# A minibinder for Campylobacter cytokinin riboside 5'-monophosphate phosphoribohydrolase

Target sequence: MQLKEILKDIKIARDNLKNVGKSATIFGSARFSEDNRYVKDAQKLCEGLADLGYSIITGGGGGIMQGANRGAFARARTHSVGFNIMLPFEQKSNGFLTQGAKFSAFAPRKGALIENSEIFVIFPGGFGTLDEFFEILVLVQTGFKRARIYLYDEEFYAPLMEFFHTSLLKSGAINESDLQNFKLCDSVDEILTDVQRKENG

Starting binder sequence: MSEELDDEFIDKLDEAFKELEKSFPELSLDEIFELLIELVKDIIKDEEEAKEIAEILREAFRYMEEEERRKSRRKKRKKKR

Predicted structure:
Amino acid sequence: MQLKEILKDIKIARDNLKNVGKSATIFGSARFSEDNRYVKDAQKLCEGLADLGYSIITGGGGGIMQGANRGAFARARTHSVGFNIMLPFEQKSNGFLTQGAKFSAFAPRKGALIENSEIFVIFPGGFGTLDEFFEILVLVQTGFKRARIYLYDEEFYAPLMEFFHTSLLKSGAINESDLQNFKLCDSVDEILTDVQRKENG
Amino acid sequence: MSEELDDEFIDKLDEAFKELEKSFPELSLDEIFELLIELVKDIIKDEEEAKEIAEILREAFRYMEEEERRKSRRKKRKKKR
């Protein structure tokens, strides 16, 4: 990867984020259909976040990302942003974006997904979603970023919480305080209430 | 601002980077980037603009290191097969 390609990715990220204002980034599976309850939940969440003045940022694809973008797009009060990765075959952006870009490299795209947002909501997903979750969790743990991280939902993520407690914490690989850097939530309304409470407080 | 980072300026930065790599093959990526940042501070008269471009170059350095680590991990995994 050439410096030129990296600089171009940084430029397109900055161009697409300069007028976004406060934002939330939504991570989750690209594979879920529109009928999946988590996709519906992502839409409901992002409708509420848009009502609170948050622009929505996703990786620009389908599934959870599409539901999230659709929520903000339907409200038409804030921006709906998608940052896709360029692949050998054409990758389709979802149809609910007000702005966005296709990136040449993974690192600057991940940076663009994280840099502007103060809220991160991690929906059910695969290894790509977990990679994104751990990236932001480490940035908060090390003090490089202040953000609110919501893990949604308890049904899907309960086994991961078990692993954190019975392996990571028990072995001493993490401290109890490291687990305070995110909140496991059971409903969209719980997330919206917490966001709104901290805005007023 | 992002307007200072137009395609023409990006090309100039890329050319300067390649020339520094060629001229100083013994220097690390970190050292090459510090030289490039010093060049930018000499060329851009507005101190605030120069600081912004320097930050962008530091960001680019971090991404290039991360991309190189990704490549190294894939090559090691392929060799083990």

All structures and binding effects described here are computed, not measured.

## Lys36 and Val56

In the starting binder, which serves as the parent, lysine in place of Leu36 and valine in place of Ile56 are predicted to weaken binding greatly. Binder Ile56 rests against target Ile10 and Arg14, which the shorter valine only grazes, and lysine loses a faint contact with target Leu3. Binder Ala60 gains packing, but Leu5, Ile10 and Leu13 of the binder each lose some, suggesting a looser fit overall.

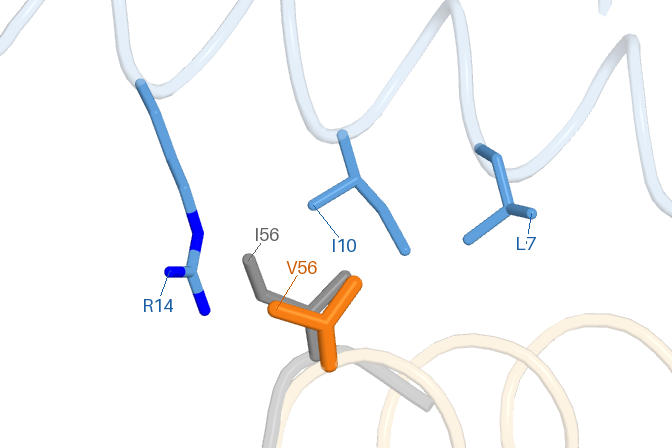
Valine in place of Ile56 beside target Leu7, Ile10 and Arg14, with the old side chain gray, the new one orange and target residues blue. Only one of the repeated predictions is pictured each time, with dashes for its possible hydrogen bonds; only those that persist from model to model count as bonds in the text.

## Leu63 and Gln66

The variant with leucine in place of Tyr63 and glutamine in place of Glu66 is modelled as strongly affinity-reducing. The parent's Tyr63 spans target Ile6, Ile10, Ala107, Pro108 and Gly111, while its Glu66 meets target Ala107. The variant cannot be placed reliably. Leucine may be too small to replace the broad ring, although the two replacements are not tested separately.

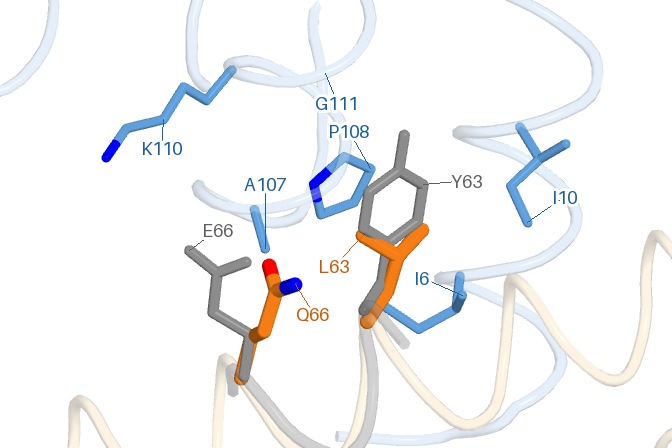
Leucine and glutamine in place of Tyr63 and Glu66, near target Ile6, Ile10, Ala107 and Pro108.

## Met14 and Trp60

With methionine in place of Asp14 and tryptophan in place of Ala60, predicted binding shows a large decrease. In the parent, Asp14 hydrogen-bonds to the backbone of target Lys4, and Ala60 lies just within reach of target Leu3, Ile6, Leu7 and Ile10. No dependable complex emerges, but methionine probably forfeits the bond, and tryptophan probably crowds those target residues.

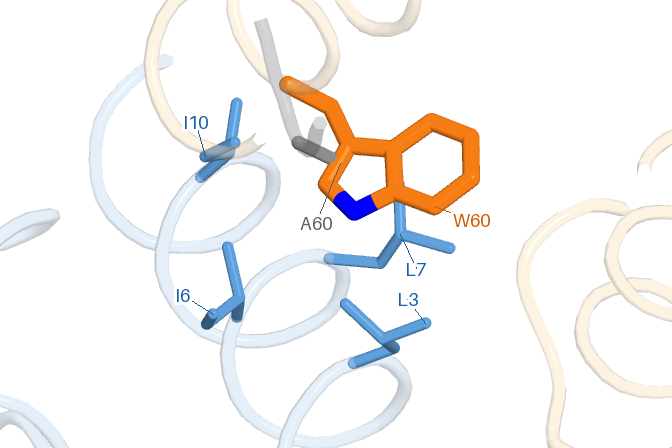
Tryptophan in place of Ala60, facing target Leu3, Ile6, Leu7 and Ile10.

## Phe13, Tyr17 and Glu56

Phenylalanine in place of Leu13, tyrosine in place of Phe17 and glutamate in place of Ile56 are expected to lower affinity sharply. The original residues cover hydrophobic target side chains: Leu7, Leu3 and Ile10, respectively. The variant's position is uncertain. Burying a charge at binder position 56 could be costly despite nearby target Arg14, as could enlarging the other two residues.

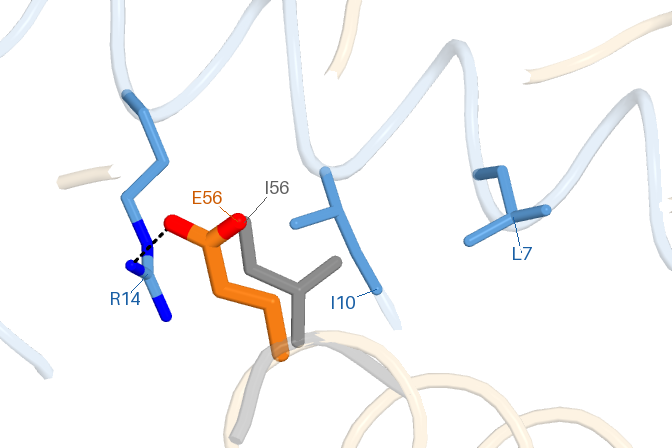
Glutamate in place of Ile56, near target Leu7, Ile10 and Arg14.

## Leu32 and Ala65

For leucine in place of Ile32 and alanine in place of Glu65, the computed verdict on binding is neutral. Neither position holds a lasting contact with the target before or after, which plausibly explains the tolerance. The parent is retained.

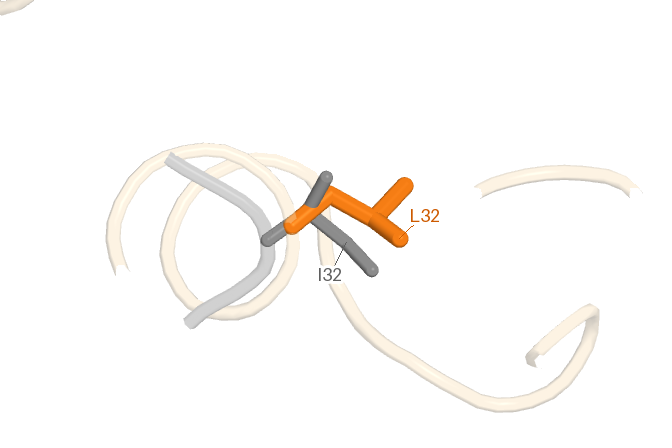
Leucine in place of Ile32, with no target residue close enough to draw.

## Lys3, Phe5 and Tyr27

Lysine in place of Glu3, phenylalanine in place of Leu5 and tyrosine in place of Leu27 have essentially no effect on predicted binding. Of these loop positions, only 5 engages the target. Leucine there lies against target Lys11, whereas phenylalanine also reaches target Leu7, and binder Ile10 gains contact with target Lys11. The added packing brings no evident benefit in this combination, and the parent stays.

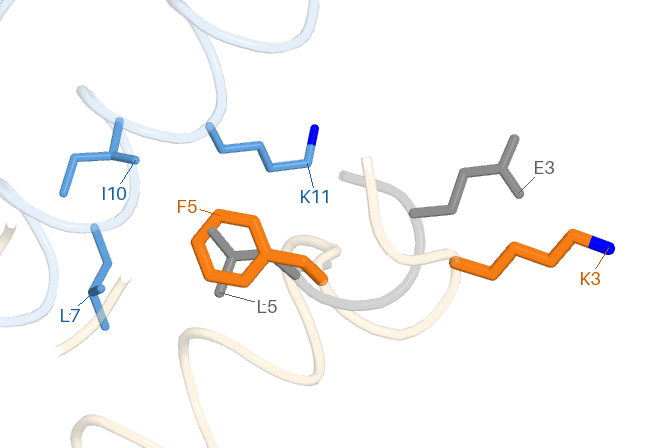
Phenylalanine and lysine in place of Leu5 and Glu3, with target Leu7, Ile10 and Lys11.

## Pro2 and Leu6

The variant with proline in place of Ser2 and leucine in place of Asp6 is modelled as affinity-neutral and is not kept. Proline gives up glancing contacts with target Arg14 and Asp15, while leucine, like aspartate, merely brushes target Lys11. Binder Leu5 loses its packing against target Lys11 and binder Glu67 gains some against target Phe106, perhaps an even exchange.

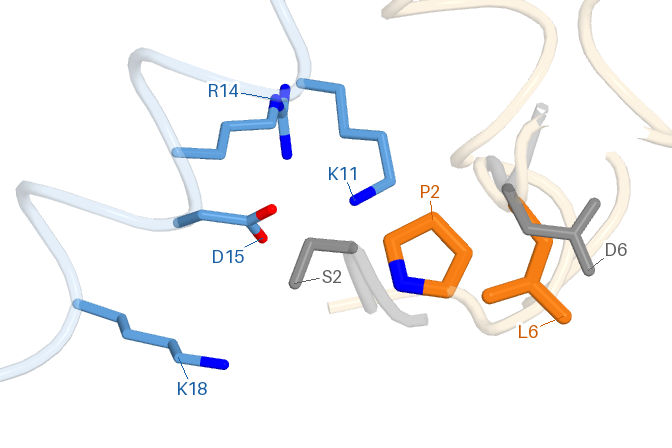
Leucine and proline in place of Asp6 and Ser2, with target Lys11, Arg14, Asp15 and Lys18.

## Trp52 and Val60

With tryptophan in place of Glu52 and valine in place of Ala60, the predicted change in binding is a steep decrease. Tryptophan cannot reproduce the salt bridge from binder Glu52 to target Arg14, and branched valine may be too bulky for the space alanine occupies. Either could be responsible, and the modelled complex is too uncertain to distinguish them.

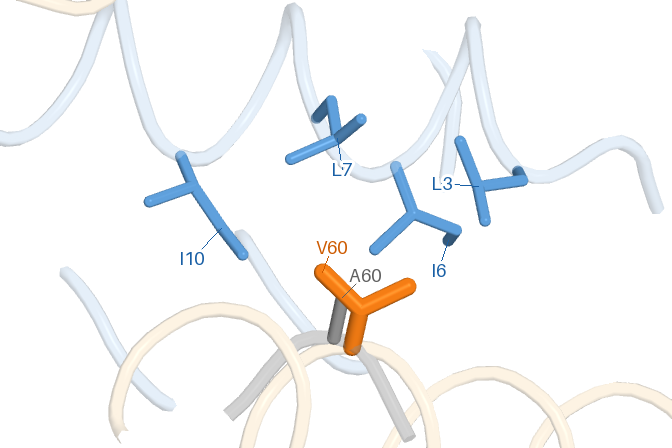
Valine in place of Ala60, facing target Leu3, Ile6, Leu7 and Ile10.

## Glu7, Met13 and Tyr14

Glutamate in place of Asp7, methionine in place of Leu13 and tyrosine in place of Asp14 are expected to lower affinity. Glutamate turns a marginal contact with target Lys8 into a salt bridge, and tyrosine hydrogen-bonds to the target backbone at Met1 instead of Lys4. Methionine, however, only skims target Leu7, which leucine covers. That lost hydrophobic packing may outweigh the new contacts.

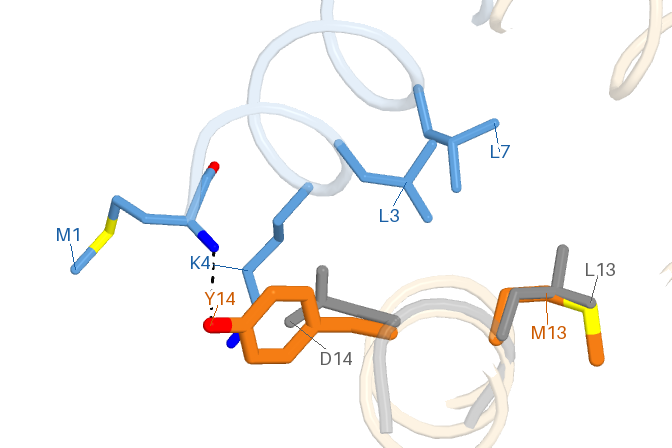
Tyrosine and methionine in place of Asp14 and Leu13, near target Met1, Leu3, Lys4 and Leu7.

## Glu36, Val56 and Gln64

For glutamate in place of Leu36, valine in place of Ile56 and glutamine in place of Met64, the computed verdict is strongly unfavorable. Glutamine keeps methionine's contacts with target Leu3 and Ile6 but brings a polar amide to them. Valine again loosens the packing against target Ile10 and Arg14, glutamate makes no stable contact, and binder Asp14 loses its hydrogen bond. Both Val56 variants also put a charge at binder position 36, so valine cannot be singled out.

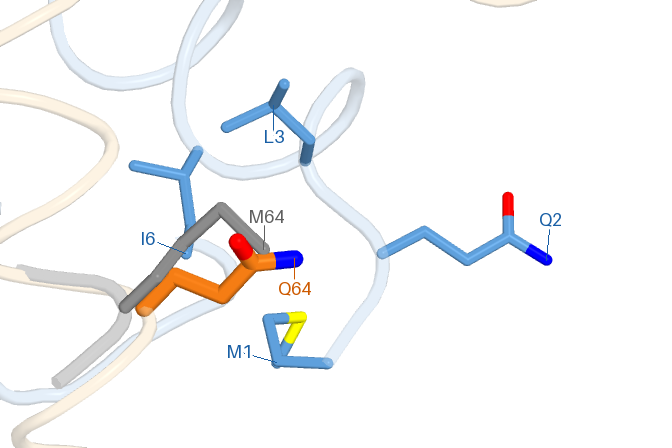
Glutamine in place of Met64, near target Met1, Gln2, Leu3 and Ile6.

## Phe6 and Met70

Phenylalanine in place of Asp6 and methionine in place of Arg70 are predicted to weaken binding. The ring settles against target Lys11, but binder Leu5 loses that contact, and methionine gives up arginine's packing against target Phe106. Binder Tyr63 and Glu66 also part from target Ile6 and Ala107, respectively. These losses seem to outweigh gains such as a salt bridge from binder Glu55 to target Arg14.

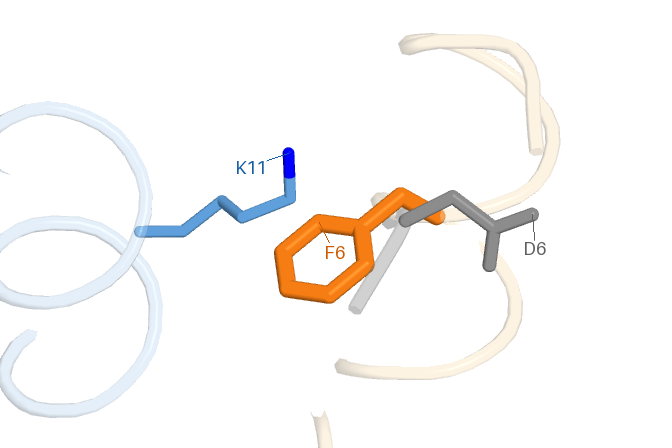
Phenylalanine in place of Asp6, beside target Lys11.

## Arg2 and Trp60

The variant with arginine in place of Ser2 and tryptophan in place of Ala60 is modelled as strongly affinity-reducing. It yields no trustworthy complex. Binder Ser2 is peripheral, though arginine there might repel target Arg14. All three variants that enlarge Ala60 fare similarly, which points to crowding, even though none changes it alone.

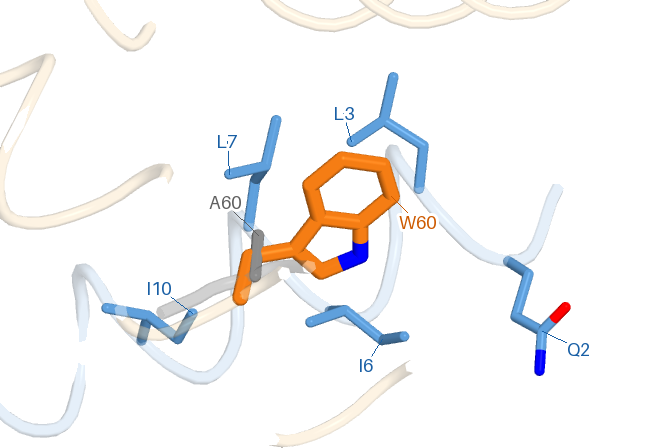
Tryptophan in place of Ala60, with target Gln2, Leu3, Ile6, Leu7 and Ile10.

## Asn1, Phe5 and Glu71

With asparagine in place of the binder's Met1, phenylalanine in place of Leu5 and glutamate in place of Lys71, predicted binding shows an increase. This variant becomes the parent. Phenylalanine again spans target Leu7 and Lys11, and binder Ile10 reaches target Lys11, while binder Glu59 loses its salt bridge to target Arg14.

Because the same added packing appears in an earlier neutral variant, phenylalanine cannot take sole credit. Binder position 1 still makes no steady contact and position 71 still only grazes target Met1, so the contacts leave the gain unexplained.

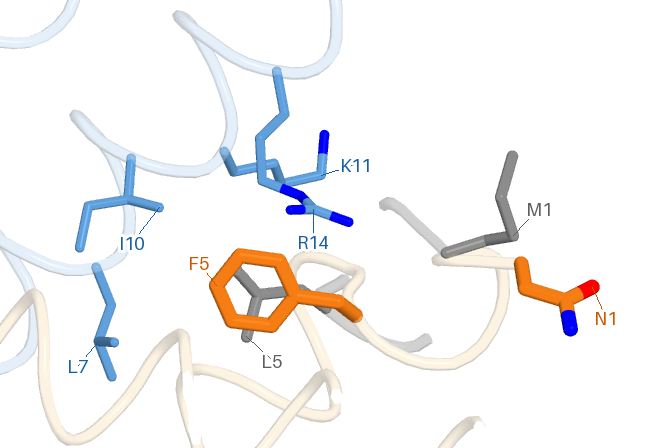
Phenylalanine and asparagine in place of binder Leu5 and Met1, with target Leu7, Ile10, Lys11 and Arg14.

## Glu42 and Leu59

Glutamate in place of Asp42 and leucine in place of Glu59 are expected to raise affinity over the new parent, and both are carried forward. Binder Glu59 lies against target Ile10 with its charge close to target Glu115. Leucine keeps the packing, suits that hydrophobic neighbor and removes the likely repulsion. Binder position 42 has no lasting target contact either way, making leucine the likelier, though unproven, cause.

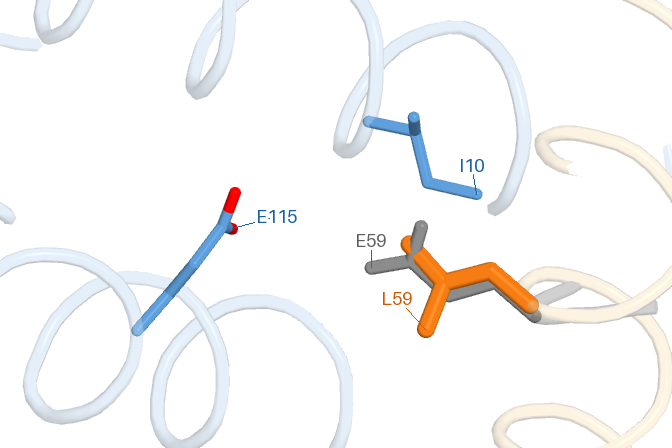
Leucine in place of Glu59, near target Ile10 and Glu115.

## Asn6 and Leu64

For asparagine in place of Asp6 and leucine in place of Met64, the computed verdict is neutral, and the parent stands. Asparagine brushes target Lys11 much as aspartate does. Leucine exchanges contacts with target Leu3 and Ile6 for target Met1, apparently a comparable hydrophobic arrangement.

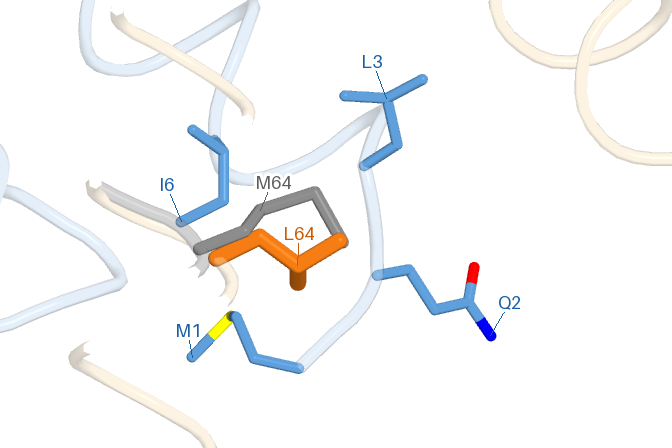
Leucine in place of Met64, near target Met1, Gln2, Leu3 and Ile6.

## The final design and what the predictions favor

The best design carries Asn1, Phe5, Glu42, Leu59 and Glu71. It is predicted to bind better than the starting binder, and its interface is modelled with confidence.

Final binder sequence: NSEEFDDEFIDKLDEAFKELEKSFPELSLDEIFELLIELVKEIIKDEEEAKEIAEILRLAFRYMEEEERRESRRKKRKKKR

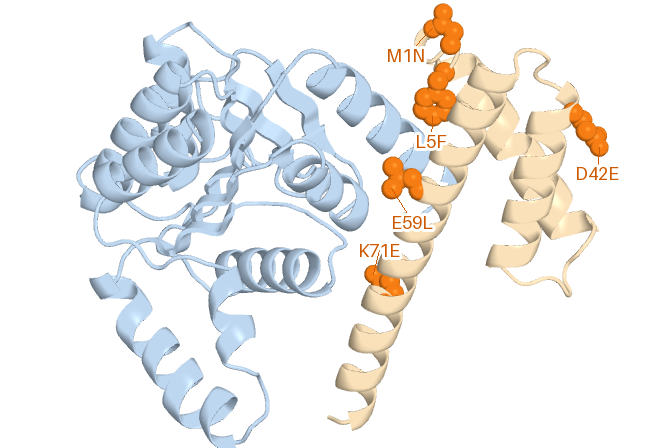
The whole final complex, with the target pale blue, the binder pale orange and side chains that differ from the start as orange spheres.

The predictions favor hydrophobic cover for the target's helical face of Leu3, Ile6, Leu7 and Ile10. The binder supplies it through Phe5, Ile10, Leu13, Phe17, Phe33, Ile56, Leu59 and Met64, with leucine tolerated at 64. They also favor a small residue at binder position 60 and a broad aromatic at 63, which links that face to target Ala107, Pro108 and Gly111.

Around this core, the favored design keeps acidic side chains where they have partners. Binder Asp11 and Glu52 form salt bridges with target Lys4 and Arg14, respectively, while binder Asp14 and Glu67 hydrogen-bond to the target backbone.

Since every variant combines replacements, the cautions are inferences. The predictions argue against bulk at binder position 60, smaller side chains at 56 or 63, charge at 36 or 56, and an acid at 59 beside target Glu115.